Engineer: The target is a TOBE domain-containing protein from a Betaproteobacteria bacterium: MSNRIAVMNAGRIEQIGRPAEIYERPATRFVAEFIGRMNFFTRDEKIVAIRPERARLATERPEIGFAVRGAVRHVLYLGATLEYHLTLDSGERALVEAQNDGNAPPFAAGSIVWFTAPAESCFGM

The starting binder is an antibody Fv: VH: QVQLQQSGPELVRPGVSVKISCKGSGYNFIVYAIHWVKQSHAESLEWIGVIRIFFLETNYNQKFKDKATMTVDISSSTAYLELARLTSEDSAIYYCARGYVNQGVMDYWGQGTLVTVSS VL: DIVMTQTPKFLLVSAGDKVTITCKASQSILLSLTWYQQKPGQSPKLLIYYADTRATGVPDRFTGSGYGTDFTFTISTVQAEDLAVYFCQQYEDEPYTFGGGTKVEIK

The two are predicted to dock like this:
């Protein structure tokens, strides 16, 4: 299966290429803004991609799905959403987007957490 | 059976450039990063930088920005470190090391390449 | 740049002794700390990452602990083959930086 994708804008192709090529060398500002919200990790000799809004933080490792230990570097309050910035045990940086429901965020900077995602939210590249 | 095989020792004159190779085998080369580390003496390790092959992205320690150039040839699974305008301060052992993409944990190291700059 | 201060610089011990090495970071690195072993004439070998997690195949006598700025590496019962220089390294922020090393010799 080819690893090539096309990024479209208003029915025209903005860029076509492998995900890493498009991520690293976006041809237009539209492409750069489109693909900048993705987590990429090395796992099992592959790149695993997980969108920040499909990821979750937990205090305990879930029994199934993607899970890796991390630490919260900081939390950004973006109105309706919170954005958690992590360093994972691998050293990889990660983002988690969560709803801001008005309650205090369950995790603060310095918290030791699990970065998790359901299997259907992970895709290999 | 992860292996990083570096090119052999270099004895060079001041002002010359040298290019060190690091060939990865036994793993999926493109989904990992290659770090370069300088060891000037037994107790002095300095991180030169990293090339993140999947993204074709390089990040240098600012100290080495004007000295070192990191490149990769994906088809041969080989990373390169070029050191420019060598002086006696550049005499050291240079290591390549593997890390996961976007990571600073170096889990496998090459055997090192000794560079000696003679006056 | 995050400065890693590693102590002591040198240890002369007998087989069976406990070895304790510390690293102090100039700012919090949370858990993002590795320990490497470099035996004479060899390249560094990863022993511990994320402050306390042993790499595959590393014997139980090697342990790490710490959080934030203060980190400790211990060899519970040192053996002759543990003669090496040991380095800590932070990987929280680039440039990644190493401690100055601790040379462990066995008398």
């Amino acid at each position: 299966m080819s690893n090539r994708i096309a990024v479209m804008n208003a029915g025209r192709i903005e860029q076509i290429g492998r995900p890493a090529e498009i991520y690293e060398r976006p041809a237009t500002r539209f492409v750069a803004e489109f693909i900048g919200r993705m987590n990429f990790f090395t796992r099992d000799e592959k790149i695993v991609a997980i969108r920040p809004e499909r990821a979750r933080l937990a205090t305990e490792r879930p029994e199934i799905g993607f899970a890796v230990r991390g630490a919260v570097r900081h939390v950004l309050y973006l109105g309706a959403t919170l954005e958690y910035h992590l360093t994972l045990d691998s050293g990889e940086r990660a983002l988690v987007e969560a709803q801001n429901d008005g309650n205090a965020p369950p995790f603060a900077a310095g918290s030791i957490v699990w970065f998790t995602a359901p299997a259907e939210s992970c895709f290999g590249m | 059976q992860v292996q990083l095989q570096q090119s052999g020792p270099e004895l060079v004159r001041p002002g010359v450039s040298v290019k060190i190779s690091c060939k990865g085998s036994g793993y999926n080369f493109i989904v990992y990063a290659i770090h370069w580390v300088k060891q000037s003496h037994a107790e002095s390790l300095e991180w030169i930088g990293v090339i993140r092959i999947f993204f074709l992205e390089t990040n240098y320690n600012q100290k080495f920005k004007d000295k070192a150039t990191m490149t990769v040839d994906i088809s041969s699974s080989t990373a390169y470190l070029e050191l420019a305008r060598l002086t006696s301060e550049d005499s050291a052992i240079y290591y390549c090391a593997r890390g996961y993409v976007n990571q600073g944990v170096m889990d496998y190291w090459g055997q090192g390449t000794l560079v000696t700059v003679s006056s | 740049d995050i400065v890693m201060t590693q102590t002591p610089k040198f240890l002369l011990v007998s087989a069976g002794d406990k070895v304790t090495i510390t690293c102090k970071a100039s700012q919090s690195i949370l858990l993002s700390l590795t320990w490497y072993q470099q035996k004479p004439g060899q390249s560094p070998k990863l022993l511990i990452y994320y402050a306390d997690t042993r790499a595959t195949g590393v014997p139980d006598r090697f342990t790490g602990s710490g959080y934030g700025t203060d980190f400790t590496f211990t060899i519970s019962t040192v053996q002759a083959e543990d003669l090496a220089v040991y380095f800590c390294q932070q990987y929280e922020d680039e440039p990644y930086t190493f401690g100055g090393g601790t040379k462990v010799e066995i008398k």

Where does it sit?

Analyst: The heavy chain (HC) covers target Phe40 to Ile47, the light chain (LC) meets Gly70 to Arg73, and both reach Thr87 to Arg93. Numbering is sequential along each chain, and residues without an HC or LC label are the target's. Every structure and binding effect here is computed, not measured.

Engineer: The first variant pairs HC Y32S with HC V105A. HC Tyr32 lies against Thr42 and hydrogen-bonds to Glu45, while HC Val105 grazes Asp89 and Ser90. Verdict?

Analyst: Strongly detrimental, by prediction. No reliable pose emerges, so the new contacts are unknown. Losing the tyrosine's ring and hydrogen bond is a plausible cause, but the mutations aren't separated.

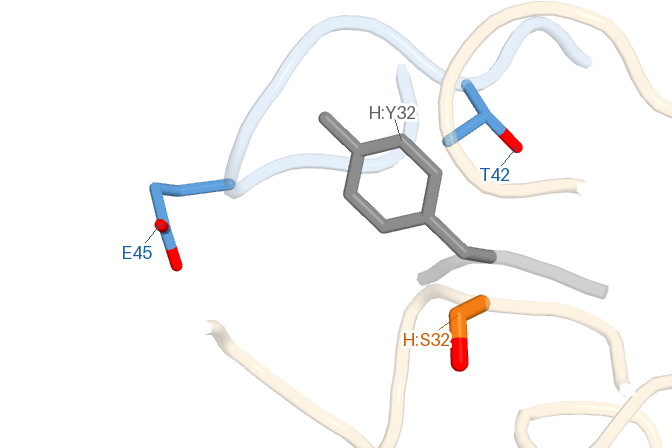
HC Y32S by Thr42 and Glu45, with the old side chain gray, the new one orange and target residues blue. In every panel, a dashed line is a polar contact in that particular model; a bond that most other predictions lack is treated as absent in the text.

Engineer: HC Gln103 rests on Ser90, Gly91 and Glu92. Would HC Q103S change binding?

Analyst: Yes, it is predicted to bind more strongly, and becomes the parent, the design that further mutations build on. Serine keeps Gly91 and hydrogen-bonds to the Ser90 backbone. A short polar side chain probably fits this turn more closely.

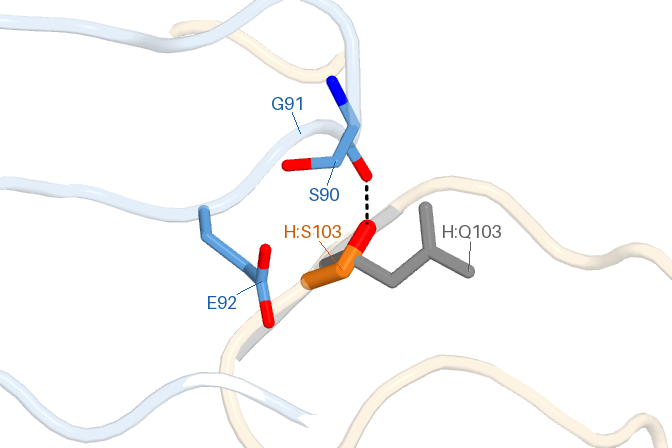
HC Q103S beside Ser90, Gly91 and Glu92.

Engineer: HC Gly104 skims Gly91. LC Tyr50 covers Arg69, Gly70, Leu88 and Asp89, and hydrogen-bonds to the Gly70 and Ala71 backbone. Say whether HC G104H with LC Y50V raises binding.

Analyst: It doesn't; predicted binding falls. Valine keeps only Asp89, histidine adds little, and HC Ser103 loses its hydrogen bond. Valine may be too short to replace the ring, though histidine could share the blame.

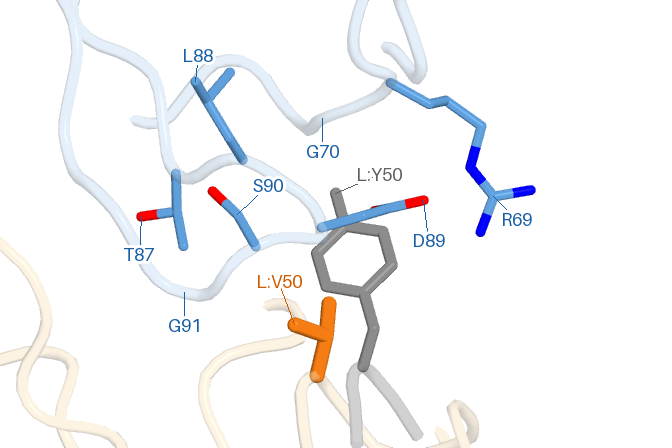
LC Y50V near Arg69, Gly70, Leu88 and Asp89.

Engineer: Take HC Y100R, HC N102K, HC V105I and LC Y50F together. HC Tyr100 contacts Thr42, Ser90 and Glu92, and HC Asn102 hydrogen-bonds to the Phe40 backbone. HC Val105 brushes Ser90 and Gly91, and LC Tyr50 sits as before. Should I expect a boost?

Analyst: Yes, a boost is predicted, and all four carry forward. Isoleucine settles against Ser90 and Gly91, and phenylalanine covers Gly70, Leu88 and Asp89 without the hydrogen bonds. Arginine keeps the tyrosine's neighbors but nears the like-charged Arg43, while lysine loses the Phe40 bond. Better nonpolar packing may explain the gain, but no single mutation can take credit.

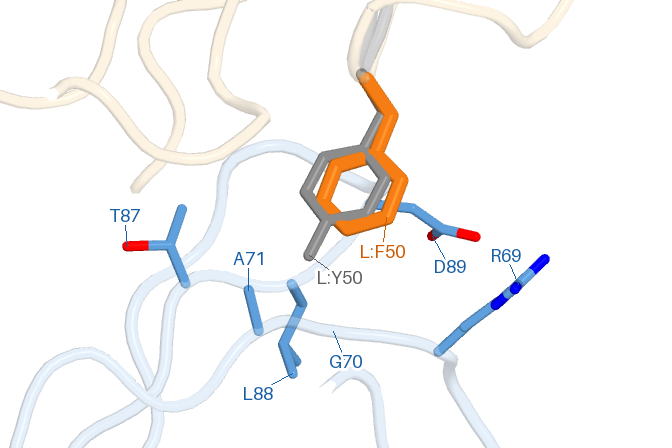
LC Y50F near Gly70, Leu88 and Asp89, with the old binder overlaid on the new pose.

Engineer: HC Arg100 now touches Thr42, Ser90 and Glu92. Does HC R100K reduce binding?

Analyst: No, predicted binding holds, and the parent stays. Lysine gives up Ser90 but keeps the others and still puts positive charge near Arg43, so the two seem interchangeable.

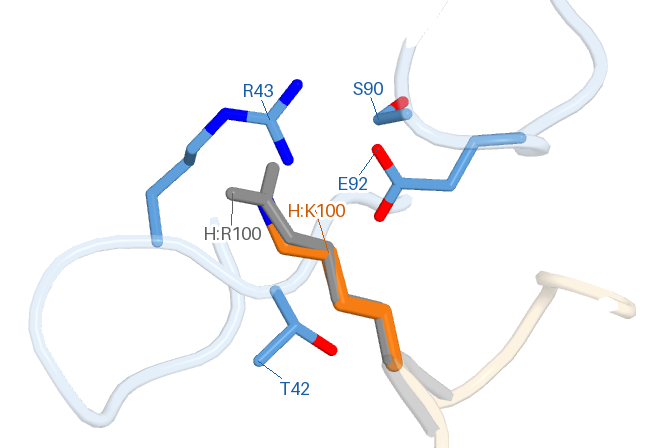
HC R100K among Thr42, Arg43, Ser90 and Glu92.

Engineer: HC Ser103 has its Ser90 hydrogen bond and Gly91 contact. Verdict on HC S103F?

Analyst: Highly detrimental in the prediction. Phenylalanine loses both and lies against Arg93 instead. The ring has no hydroxyl to offer and is probably too bulky for the turn.

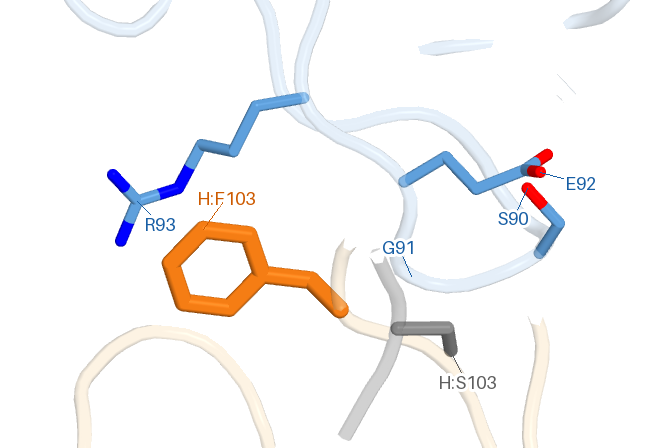
HC S103F along Ser90 to Arg93.

Engineer: HC Arg100 meets Thr42, Ser90 and Glu92, and LC Leu30 meets Ala71 and Arg73. Would HC R100Y with LC L30I bind any differently?

Analyst: Essentially no differently, as modelled, so neither is kept. Tyrosine makes the same contacts without the charge near Arg43, while isoleucine sits more loosely. Either both matter little or their effects cancel.

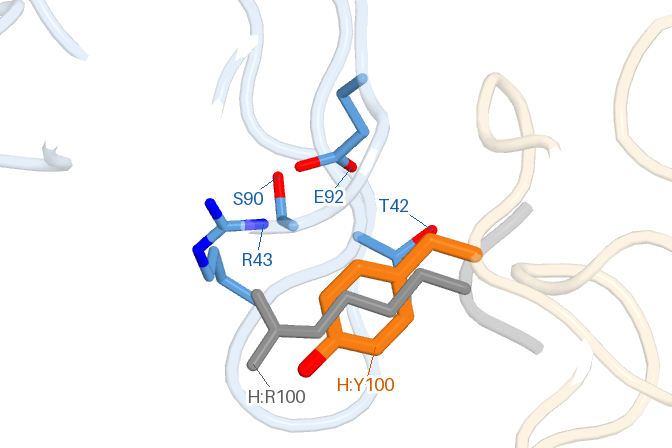
HC R100Y among Thr42, Arg43, Ser90 and Glu92.

Engineer: HC Ile105 presses on Ser90 and Gly91, and framework residue LC Tyr49 on Asp89. Say whether HC I105V with LC Y49W raises binding.

Analyst: It doesn't; it sharply lowers predicted binding. Both replacements only graze those partners. Close packing around this loop seems important, although I can't apportion the loss.

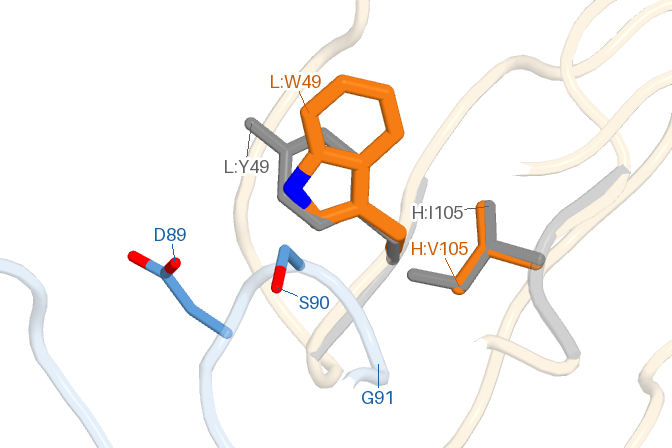
HC I105V and LC Y49W around Asp89, Ser90 and Gly91.

Engineer: LC Phe50 spans Gly70, Leu88 and Asp89. Should I expect LC F50L to boost binding?

Analyst: No, expect a steep decline. Leucine retains only Asp89, and other LC contacts with Ala71, Thr87 and Ile112 disappear. Valine shrank the footprint similarly, which suggests this patch needs a broad, flat ring.

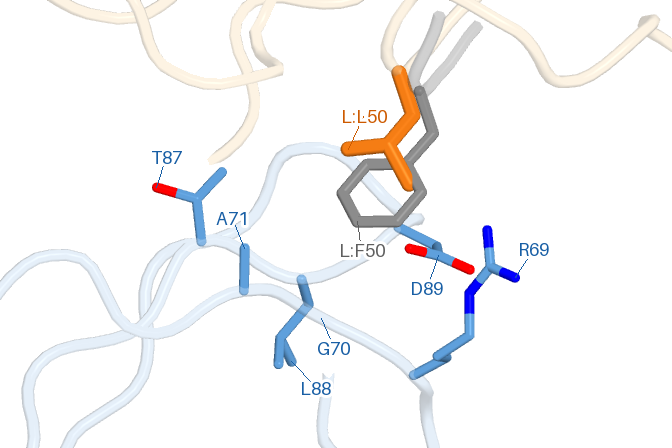
LC F50L near Gly70, Leu88 and Asp89.

Engineer: Consider HC L56A, HC R100S, LC S32N and LC D93F. HC Leu56 touches Ala20, HC Arg100 has its usual neighbors, LC Ser32 brushes Thr87, and LC Asp93 forms salt bridges with Arg73 and Arg93. Does this variant reduce binding?

Analyst: Yes, a large reduction is predicted. Asparagine gains contact with Thr87, but alanine pulls back from Ala20, serine keeps only Glu92, and phenylalanine forfeits both salt bridges. Those bridges are a likely cause, though four simultaneous mutations leave it open.

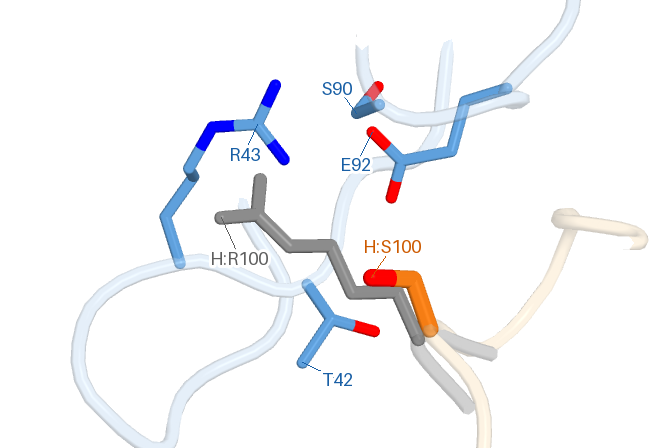
HC R100S near Thr42, Arg43, Ser90 and Glu92.

Engineer: HC Lys102 makes only glancing contacts, including Tyr23, Phe40 and Glu92. Verdict on HC K102N?

Analyst: Predicted neutral, so lysine stays. Asparagine regains the Phe40 backbone hydrogen bond to no net benefit. That suggests HC N102K contributed little to the earlier gain.

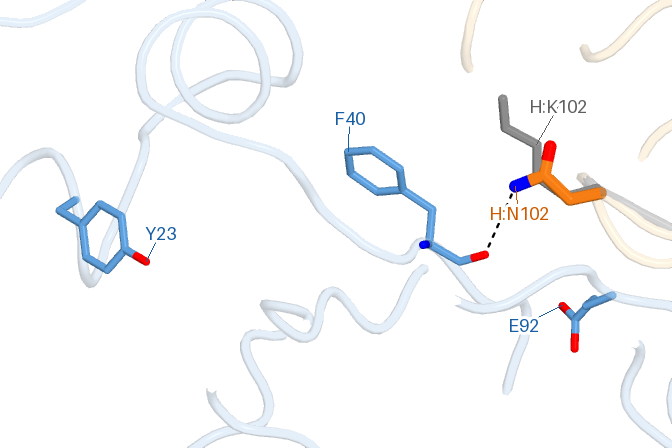
HC K102N near Tyr23, Phe40 and Glu92.

Engineer: HC Arg52 has no lasting target contact. LC Glu92 forms a salt bridge with Arg73, hydrogen-bonds to Thr87, and bonds through its backbone to Arg93. Would HC R52Q with LC E92L change binding?

Analyst: Yes, the computed binding is stronger, and this is the new parent. Leucine keeps the backbone bond and lies against Arg73 and Thr87, while HC Val101 gains Phe40 and Phe41. Nonpolar packing may replace the salt bridge with less cost in shed water. Glutamine also stays clear of the target, but could help indirectly.

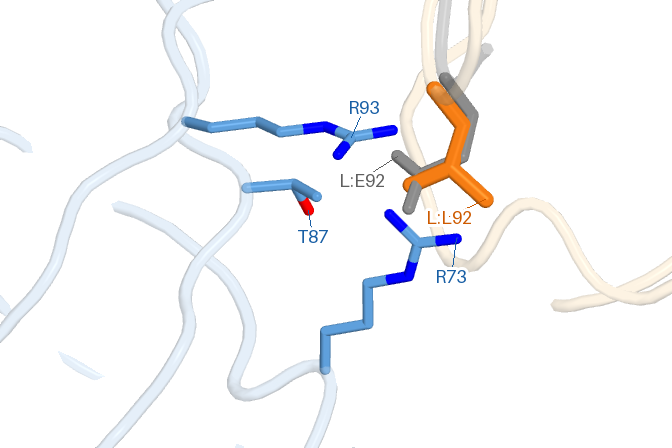
LC E92L beside Arg73, Thr87 and Arg93.

Engineer: HC Val31 nestles among Thr42, Glu45, Lys46 and Ile47, with a backbone hydrogen bond to Thr42. LC Leu30 touches Ala71 and Arg73. Say whether HC V31I with LC L30P raises binding.

Analyst: It doesn't; the prediction is weaker binding. Isoleucine keeps valine's contacts, but HC Tyr32 loses its hold on Glu45 and proline loses Arg73. Extra bulk may nudge CDR-H1, or proline may be responsible.

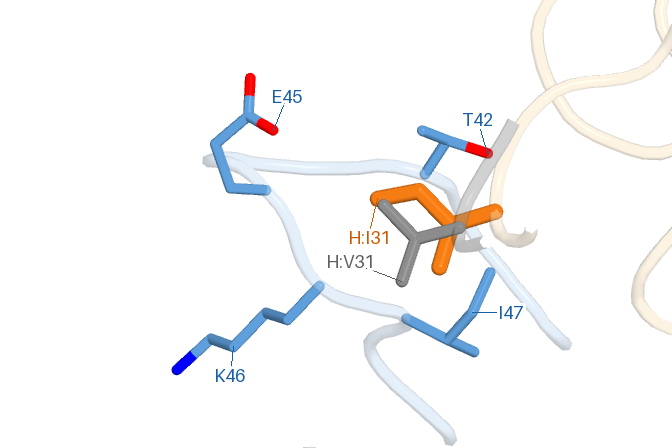
HC V31I among Thr42, Glu45, Lys46 and Ile47.

Engineer: Now HC Q52N, HC K102Q, HC S103Q and LC L92D. HC Gln52 is off the target, HC Lys102 in this parent hydrogen-bonds to Tyr23, HC Ser103 bonds to Ser90, and LC Leu92 lies on Arg73 and Thr87. Should I expect a boost?

Analyst: No, expect a large decline. Aspartate forms a salt bridge with Arg73 but abandons Thr87, both new glutamines lose the hydrogen bonds, and asparagine makes no steady contact. Undoing the favorable HC Q103S probably contributes, and the new salt bridge doesn't rescue the variant.

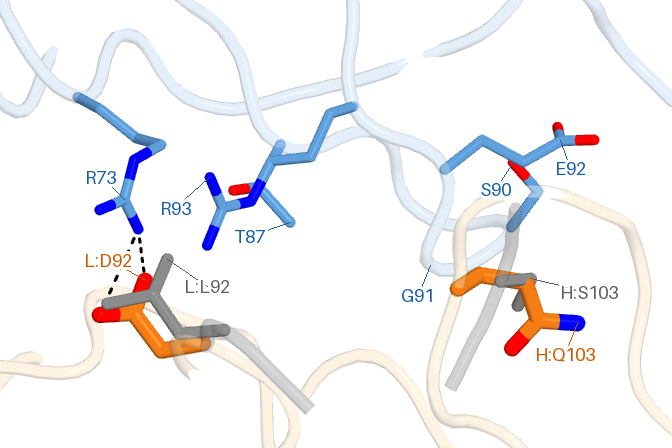
LC L92D and HC S103Q near Arg73, Thr87 and Ser90 to Arg93.

Engineer: Back to HC Val31, among Thr42, Glu45, Lys46 and Ile47. Does HC V31M alone reduce binding?

Analyst: Yes, it reduces predicted binding. Methionine keeps the backbone hydrogen bond but no longer packs against Thr42. Together with the isoleucine variant, this suggests a compact side chain fits best.

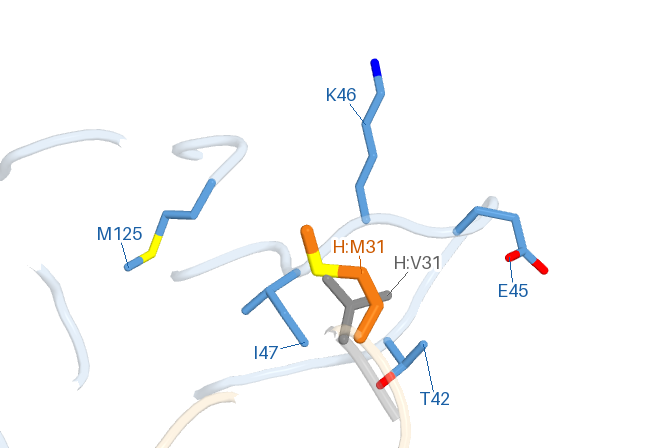
HC V31M near Thr42, Glu45, Lys46, Ile47 and Met125.

Engineer: HC Phe55 leans on Tyr23 and Phe40. Verdict on HC F55A?

Analyst: Detrimental, as computed. Alanine still touches Tyr23 but cannot reach Phe40, so the lost aromatic packing is the likely cost.

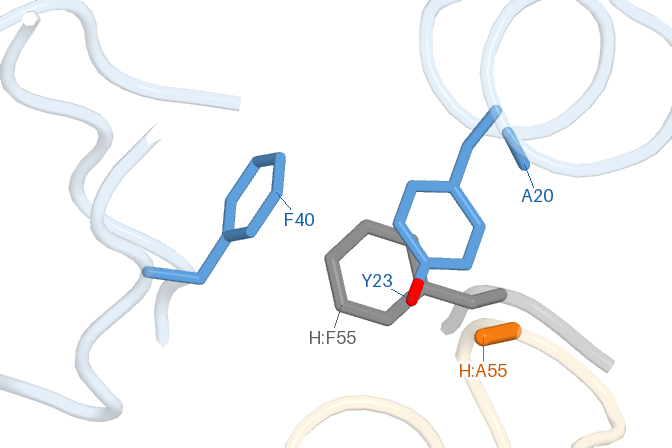
HC F55A near Ala20, Tyr23 and Phe40.

Engineer: HC Phe54 contacts Pro19, Ile47 and Met125. Would HC F54I bind any differently?

Analyst: No, essentially the same binding is predicted, and the parent stands. Isoleucine loses Met125 but keeps Pro19 and Ile47, and adds a backbone hydrogen bond with Ala20. A nonpolar side chain without a ring seems sufficient here.

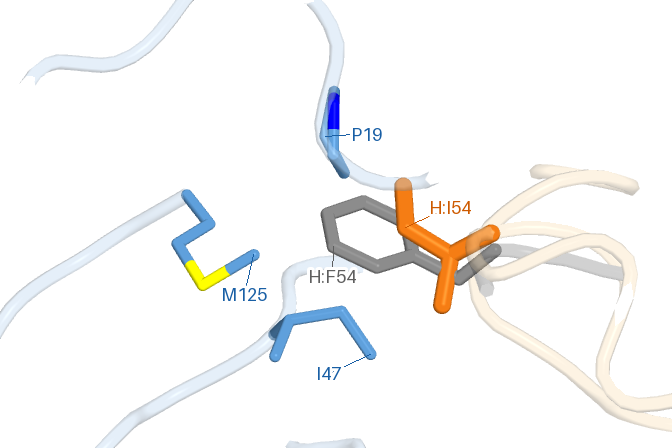
HC F54I beside Pro19, Ile47 and Met125.

Engineer: Which design comes out best overall?

Analyst: The one carrying HC R52Q, Y100R, N102K, Q103S and V105I, with LC Y50F and E92L. It is predicted to bind far better than the start, with a confidently modelled interface. Its sequence is: VH: QVQLQQSGPELVRPGVSVKISCKGSGYNFIVYAIHWVKQSHAESLEWIGVIQIFFLETNYNQKFKDKATMTVDISSSTAYLELARLTSEDSAIYYCARGRVKSGIMDYWGQGTLVTVSS VL: DIVMTQTPKFLLVSAGDKVTITCKASQSILLSLTWYQQKPGQSPKLLIYFADTRATGVPDRFTGSGYGTDFTFTISTVQAEDLAVYFCQQYLDEPYTFGGGTKVEIK

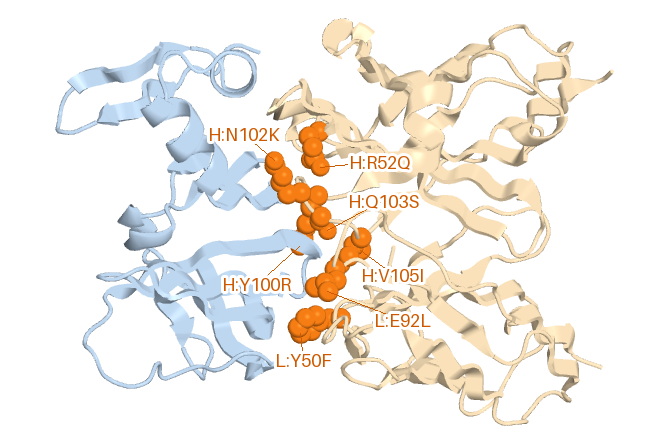
The final complex, with the target pale blue, the binder pale orange and side chains that differ from the start as orange spheres.

Engineer: So what does this target want from a binder?

Analyst: The predictions favor a close fit around Leu88 to Gly91, with an aromatic ring at LC 50 and a small hydrogen-bonding serine at HC 103. Elsewhere they favor compact valine at HC 31 beside Thr42, and phenylalanine at HC 55 against Tyr23 and Phe40.

With less certainty, because these changed only in groups, they favor HC Tyr32 at Glu45, HC Ile105 and LC Tyr49 around Asp89 to Gly91, nonpolar LC Leu92 on Arg73 and Thr87, and acidic LC Asp93 between Arg73 and Arg93. HC 54, 100 and 102 tolerate some substitution.

The changes to avoid, by these predictions, are bulk at HC 103, a longer side chain at HC 31, and removing the rings at LC 50 or HC 55.